# Editing a nanobody against formylmethionine deformylase

The target is formylmethionine deformylase from Coriobacteriia: MIREIITDEEILSKPCDAATAADAAIADDLVETLLASDEAVCLAANQIGETKRIVAYLNEAGRPQVMYNPRVTQKLKPYTAVEACLSRDEPTAVTRYDWVRVSYEVLVDGELVERKKKIEGNAAQAVQHMIDHCEGILV

The starting nanobody, numbered sequentially along its chain: QVQLQESGGGLVQPGGSLRLSCAASGSVTSIKWAGWYRQAPGKQREPVAISLSEDRTKYAEPVKGRFTISRDNAQNKVYLQMNSLKPEDTAVYYCWLILRGQLFASWGQGTQVTVSS

The predicted pose of the binder on its target:
Amino acid sequence: MIREIITDEEILSKPCDAATAADAAIADDLVETLLASDEAVCLAANQIGETKRIVAYLNEAGRPQVMYNPRVTQKLKPYTAVEACLSRDEPTAVTRYDWVRVSYEVLVDGELVERKKKIEGNAAQAVQHMIDHCEGILV
Amino acid sequence: QVQLQESGGGLVQPGGSLRLSCAASGSVTSIKWAGWYRQAPGKQREPVAISLSEDRTKYAEPVKGRFTISRDNAQNKVYLQMNSLKPEDTAVYYCWLILRGQLFASWGQGTQVTVSS
Repeated sequence: MIREIITDEEILSKPCDAATAADAAIADDLVETLLASDEAVCLAANQIGETKRIVAYLNEAGRPQVMYNPRVTQKLKPYTAVEACLSRDEPTAVTRYDWVRVSYEVLVDGELVERKKKIEGNAAQAVQHMIDHCEGILV
Repeated sequence: QVQLQESGGGLVQPGGSLRLSCAASGSVTSIKWAGWYRQAPGKQREPVAISLSEDRTKYAEPVKGRFTISRDNAQNKVYLQMNSLKPEDTAVYYCWLILRGQLFASWGQGTQVTVSS
């Protein structure tokens, strides 16, 4: 189901709960909402009103990728970034890292399976932006 | 992809003026937000000015009343008029912009401004 993007800072500022395989319907709604947007290249579940640690982003081929319970485990090459968010009407200046290692889970045959990935550049920025949403950080 | 190129920097005496220009090229749609940062030697990059719309701007305290940001959305250009320049304004000036449909700013390569007698 395509969901409305929320701007309610009380919901957006809550640290999100760990996600489980039972949250797959939230991930489906997140992907549908992301694909329906002309503006978004990434989206966190709390932006559709679900306080679960689930994020979706478009890869280089334009295909949606879902991460459950993502976290940065290593980071290098800090820089100043200026970012927009669909939930806010002004840009935010943040410190980002051009290279990160991310631990996360993917849904495989009804179960969450751990993955690790080295991510650089714009994709690294997108994942860090979405992890901030999972932490309840207003970005 | 969007490329930004600053120009208009140089050496100027205290009290002088410079006008920086930032030209956007490539896959440029409509500009949502734009601004300028600067970086002095040995310091972190700091904000200078933000254009939130054609009529809404914000400035860092040290430059208020002296600098004016403007933009030309039709030509995809952003400008910074710098008046009453001080030695403290010496820095590399970087433009940035966020296009509609983008989450992340594109940055220019920077242009040097040196204010020295």

All structures and binding changes here are computed predictions, unconfirmed by measurement.

## Val96, Ile101 and Tyr103

If the binder's CDR3 takes tryptophan 96 to valine, glycine 101 to isoleucine and leucine 103 to tyrosine, predicted binding falls sharply. Trp96 lay against the target's Val82 and Pro91, Gly101 grazed Glu39, and Leu103 touched Val41 and shared a backbone hydrogen bond with Ala84. The variant has no reliable placement, so the starting design stays.

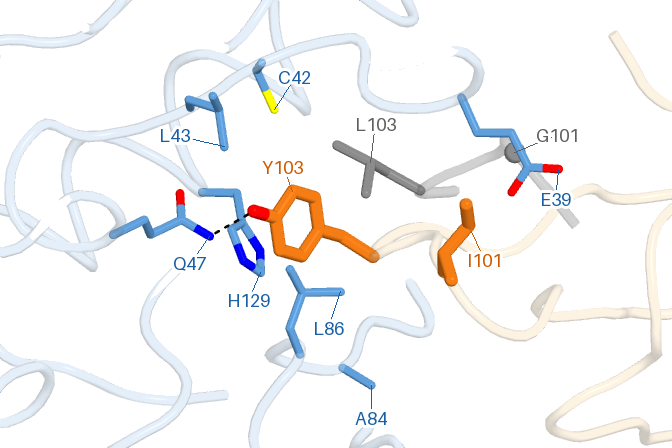
Leucine 103 to tyrosine and glycine 101 to isoleucine near the target's Glu39 and Ala84, with old side chains gray, new ones orange and target residues blue. These views use one predicted model apiece and draw its polar contacts as dashes; a bond that most other predictions lack is treated as absent in the text.

## Ile52 and Met104

Leucine 52 to isoleucine with phenylalanine 104 to methionine produces much weaker predicted binding. Leu52, in CDR2, met the target's Glu90 and Pro91, while Phe104, in CDR3, rested against its helical Gln125, Ala126 and His129. Both replacements remain hydrophobic, yet no dependable pose emerges, suggesting that shape matters too.

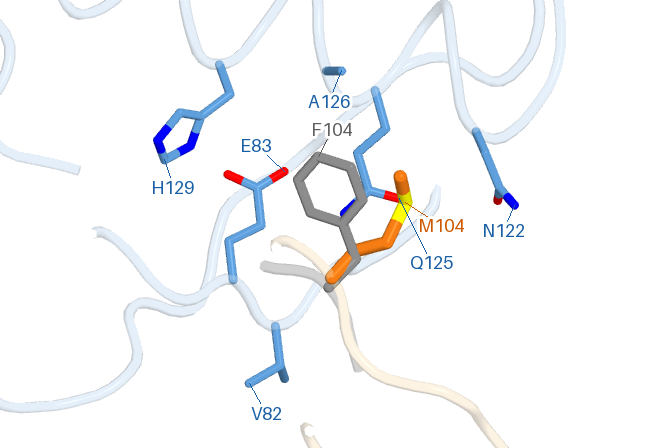
Phenylalanine 104 to methionine beside the target's Gln125, Ala126 and His129.

## Thr52 and Arg101

The variant with leucine 52 to threonine and glycine 101 to arginine is predicted to bind about as well as the start. The smaller Thr52 only brushes the target's Pro91, while Arg101 gains a salt bridge with its Asp38. Loss and gain may cancel, and neither edit is kept.

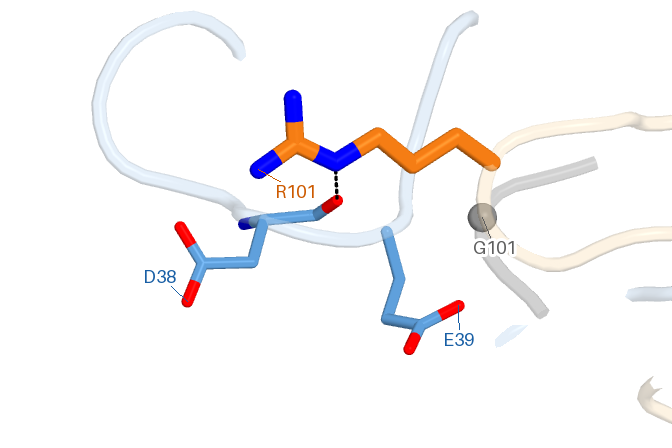
Glycine 101 to arginine beside the target's Asp38 and Glu39.

## Phe33 and Arg101

For tryptophan 33 to phenylalanine with glycine 101 to arginine, the prediction is tighter binding. In CDR1, Phe33 keeps tryptophan's contacts with the target's Ala84 and Pro91 but gives up Asp89 and Glu90. Arg101 only skims the target's acidic Asp38 and Glu39. Its charge may suit that loop, though the contacts don't explain the gain. Together, the edits make the best design so far.

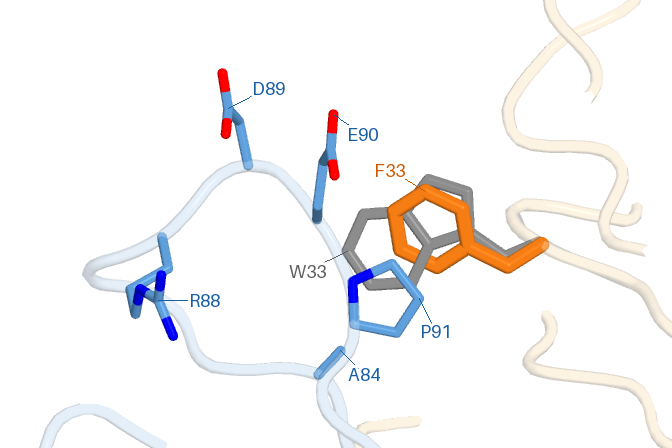
Tryptophan 33 to phenylalanine near the target's Ala84, Asp89, Glu90 and Pro91.

## Phe52, Asn98 and Leu101

With leucine 52 to phenylalanine, isoleucine 98 to asparagine and arginine 101 to leucine, expected binding drops steeply. Ile98, in CDR3, covered the target's strand from Val82 to Ala84, a surface that polar asparagine may suit poorly. The complex is too uncertain to separate the edits, and all are dropped.

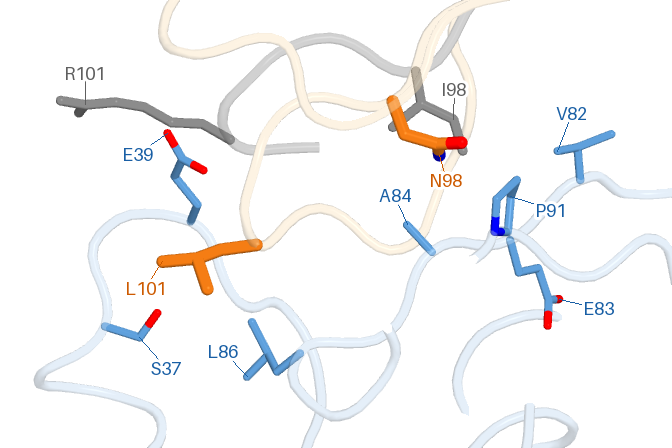
Isoleucine 98 to asparagine and arginine 101 to leucine near the target's Glu39, Val82 and Ala84.

## Ile33 and Tyr104

Phenylalanine 33 to isoleucine plus phenylalanine 104 to tyrosine gives far weaker modelled binding. Ile33 keeps the target's Pro91 but loses Ala84. Tyr104 hydrogen-bonds to the target's Asn122 while leaving Glu83, Ala126 and His129. The new bond seems poor compensation for the lost packing.

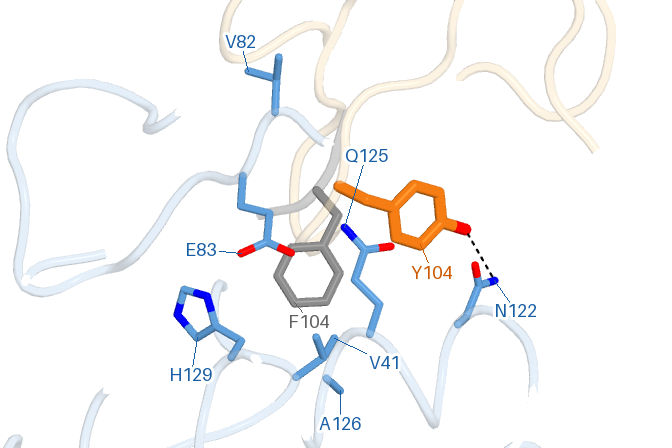
Phenylalanine 104 to tyrosine near the target's Asn122, Gln125 and His129.

## Trp33 and Lys104

The variant with phenylalanine 33 to tryptophan and phenylalanine 104 to lysine is a much weaker binder in prediction. It finds no trustworthy pose. Tryptophan was tolerated in the starting design, so suspicion falls on placing a charge against the target's Ala126 and His129.

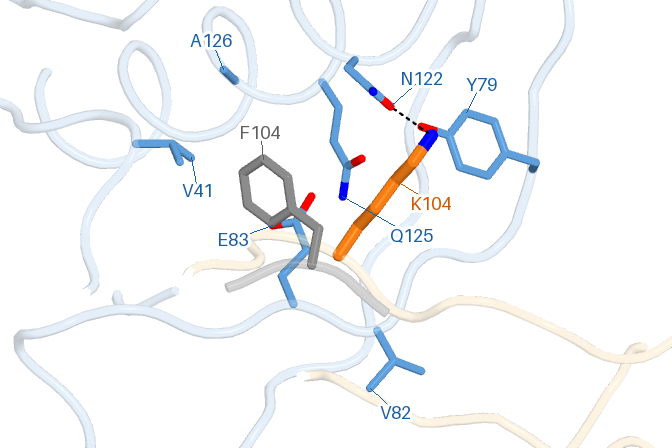
Phenylalanine 104 to lysine near the target's Glu83, Gln125 and Ala126.

## Asn33 and Ser104

For phenylalanine 33 to asparagine with phenylalanine 104 to serine, computed binding is down. Asn33 holds only the target's Pro91, and Ser104 trades the ring's broad contact for a hydrogen bond to the target's Gln125. These small polar groups probably cover too little surface.

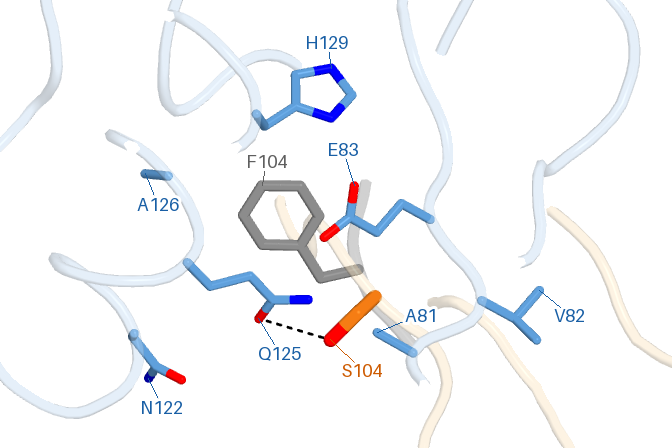
Phenylalanine 104 to serine beside the target's Gln125 and His129.

## Ala33 and Val104

Apply phenylalanine 33 to alanine and phenylalanine 104 to valine, and predicted binding goes far down. Both rings shrink, plausibly leaving gaps at the target's Pro91 and Ala126, although the pose is too doubtful to confirm this.

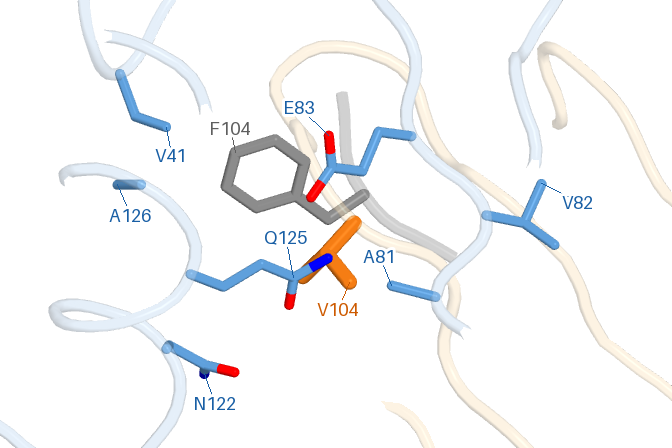
Phenylalanine 104 to valine near the target's Glu83, Gln125 and Ala126.

## Lys56 and Lys101

Arginine 56 to lysine with arginine 101 to lysine leaves predicted binding about unaltered. In CDR2, the salt bridge from position 56 to the target's Glu90 fades to a light touch, while Lys101 settles against the target's Asp38. Preserving both positive charges may be enough. The best design so far keeps its arginines.

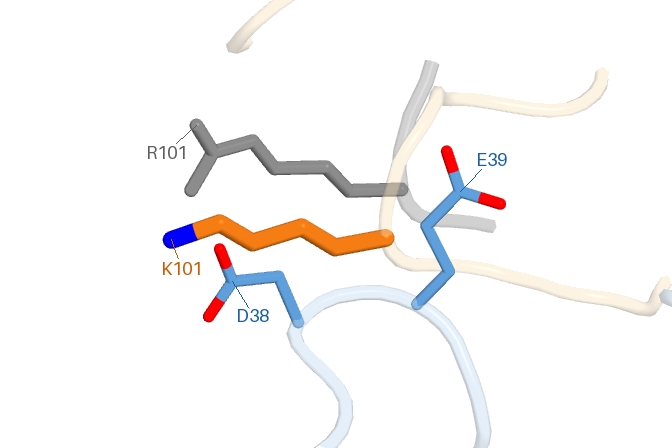
Arginine 101 to lysine beside the target's Asp38 and Glu39.

## Leu33, Trp56 and Met104

The variant with phenylalanine 33 to leucine, arginine 56 to tryptophan and phenylalanine 104 to methionine is expected to bind far more weakly. It removes two interface rings and a charge paired with the target's Glu90. Without a credible pose, their costs cannot be told apart.

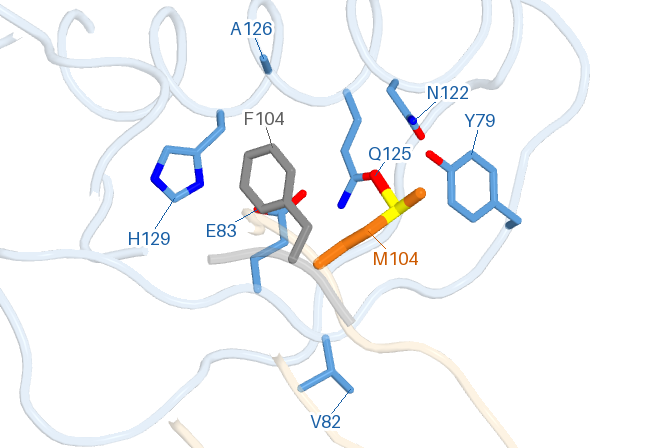
Phenylalanine 104 to methionine near the target's Glu83, Ala126 and His129.

## Val96 and His104

For tryptophan 96 to valine with phenylalanine 104 to histidine, predicted binding is sharply down. Valine offers less bulk to cover the target's Val82, and histidine brings a more polar ring to its helix. Either could matter, but the variant cannot be placed reliably and is discarded.

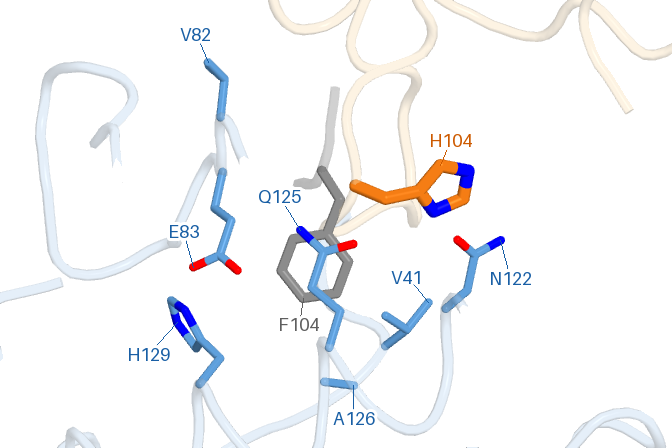
Phenylalanine 104 to histidine near the target's Gln125, Ala126 and His129.

## Ser103 and Pro104

With leucine 103 to serine and phenylalanine 104 to proline, predicted binding goes up. Ser103 preserves the backbone hydrogen bond to the target's Ala84 and touches Val41. Pro104 meets less of the helix, at the target's Asn122 and Gln125, but the binder's Arg100 gains contact with the target's Glu39, Ala40 and Val41. The pair may reshape CDR3 favorably, and both edits enter the best design so far.

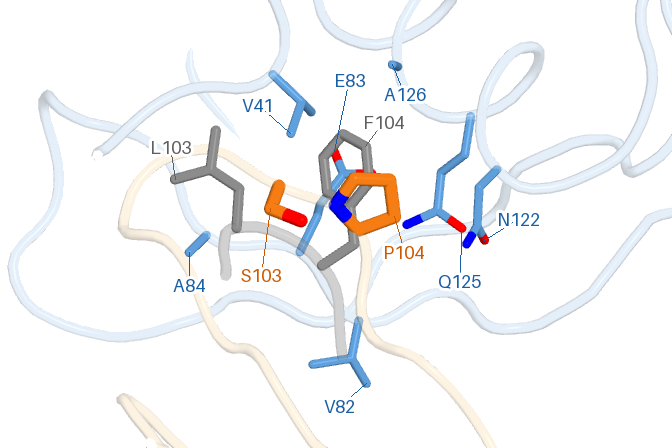
Leucine 103 to serine and phenylalanine 104 to proline near the target's Val41, Ala84 and Gln125.

## Phe29, Asp103 and Phe104

Threonine 29 to phenylalanine, serine 103 to aspartate and proline 104 to phenylalanine produce tighter predicted binding. The restored Phe104 regains the target's Glu83, Ala126 and His129 and also reaches Val41 and Cys42. Asp103 keeps serine's contacts, while position 29, in CDR1, makes no lasting contact before or after. The binder's Arg101 adds a hydrogen bond to the target's Leu86 backbone. The ring's wider reach may help, though no edit is isolated. All three carry forward.

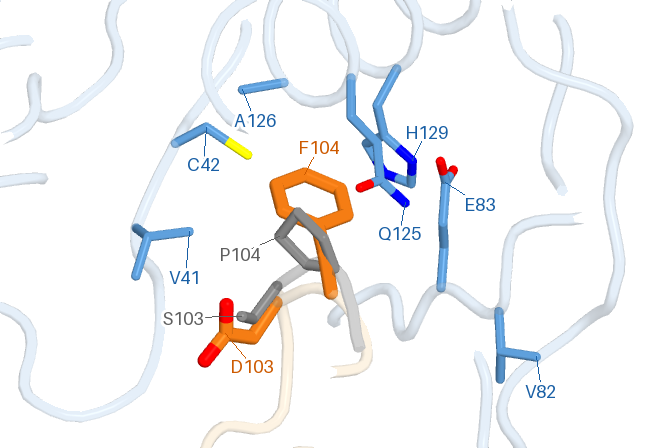
Proline 104 to phenylalanine and serine 103 to aspartate near the target's Val41, Cys42 and His129.

## Asp30, Gly101 and Ser102

The variant with serine 30 to aspartate, arginine 101 to glycine and glutamine 102 to serine is a far weaker predicted binder. Position 30 stays off the interface. Arg101 and Gln102 made backbone hydrogen bonds with the target's Glu39, Val41 and Cys85, and Gln102 also bonded to Cys42, Gln47 and Leu86. Their shorter replacements merely graze the target, so losing this network is the likely cause.

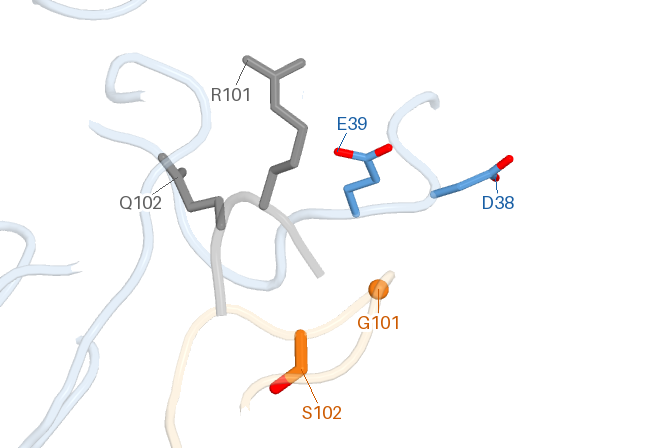
Arginine 101 to glycine and glutamine 102 to serine near the target's Asp38 and Glu39, with the old binder laid onto the new pose.

## Met33, Leu96 and Ile102

For phenylalanine 33 to methionine, tryptophan 96 to leucine and glutamine 102 to isoleucine, modelled binding is far lower. Isoleucine cannot make glutamine's side-chain hydrogen bonds, and the rings over the target's Pro91 and Val82 disappear too. No convincing pose remains to show which loss matters most.

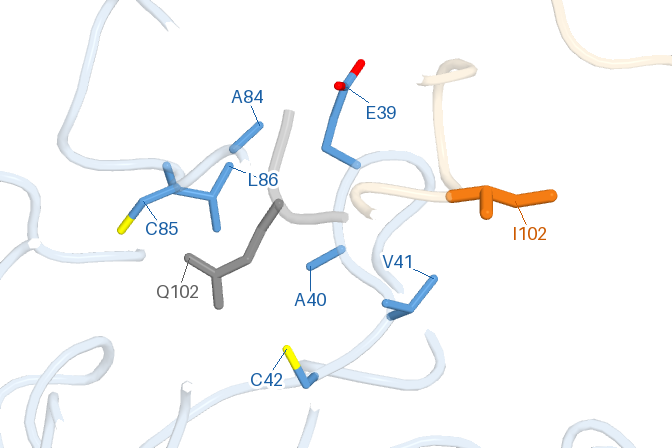
Glutamine 102 to isoleucine near the target's Cys42, Cys85 and Leu86, with the variant laid onto the earlier design's pose.

## Trp52 and Ile101

If leucine 52 to tryptophan and arginine 101 to isoleucine are applied, predicted binding falls a long way. Trp52 bonds to the target's Asp89 backbone but leaves Pro91, and the binder's Arg56 loses its salt bridge to Glu90, perhaps through crowding. Ile101 retains the backbone pairing but loses both the charge and the hydrogen bond to the target's Leu86.

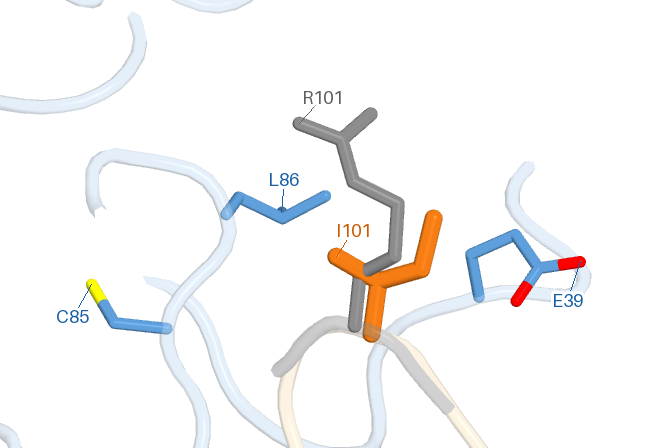
Arginine 101 to isoleucine beside the target's Glu39, Cys85 and Leu86.

## Asn56, Asp58 and Leu105

Arginine 56 to asparagine, lysine 58 to aspartate and alanine 105 to leucine produce much weaker expected binding. CDR2 loses its salt bridges to the target's Glu90, which Asp58 may now repel. In CDR3, Leu105 gives up alanine's backbone hydrogen bond with the target's Val82, possibly because it is too bulky. None is kept.

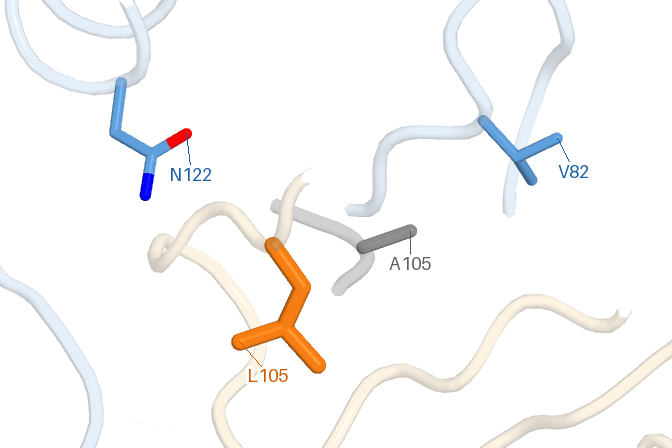
Alanine 105 to leucine near the target's Val82 and Asn122.

## What this target wants

The best design overall differs from the start at Phe29, Phe33, Arg101 and Asp103. It is predicted to bind far better, with a confidently modelled interface.

Its sequence: QVQLQESGGGLVQPGGSLRLSCAASGSVFSIKFAGWYRQAPGKQREPVAISLSEDRTKYAEPVKGRFTISRDNAQNKVYLQMNSLKPEDTAVYYCWLILRRQDFASWGQGTQVTVSS

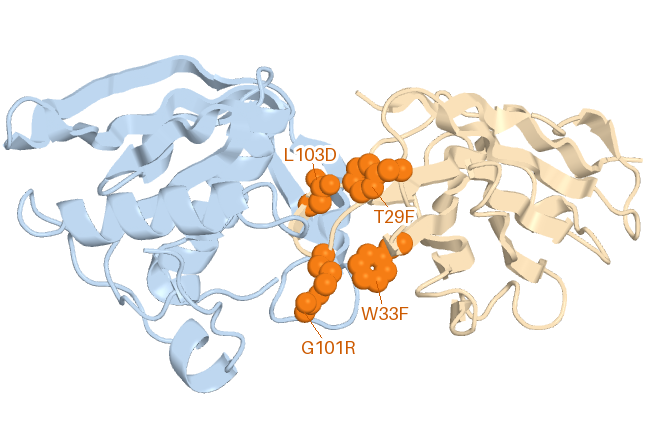
The final complex, with the target pale blue, the binder pale orange and changed side chains as orange spheres.

The predictions favor a CDR3 whose backbone pairs with the target: Arg101 and Gln102 with Glu39, Val41 and Cys85, Asp103 with Ala84, and Ala105 with Val82. They favor a long, positive side chain at 101, glutamine's hydrogen bonding at 102, a small polar or acidic residue at 103 and a compact one at 105. Phenylalanine at 104 reaches broadly across the target's helix, though proline also does well alongside Ser103.

Around that loop, the binder's Trp96, Ile98 and framework Tyr37 and Trp107 give hydrophobic cover to the target's Val82. Phe33 and Leu52 cover its Pro91, while the positive Arg56 and Lys58 pair with its Glu90.

Since edits came in groups, the cautions are inferences. The predictions discourage shrinking 96 or 102, removing the ring at 33, putting an aromatic at 52 or a polar group at 104, and stripping positive charge from beside the target's acidic loops.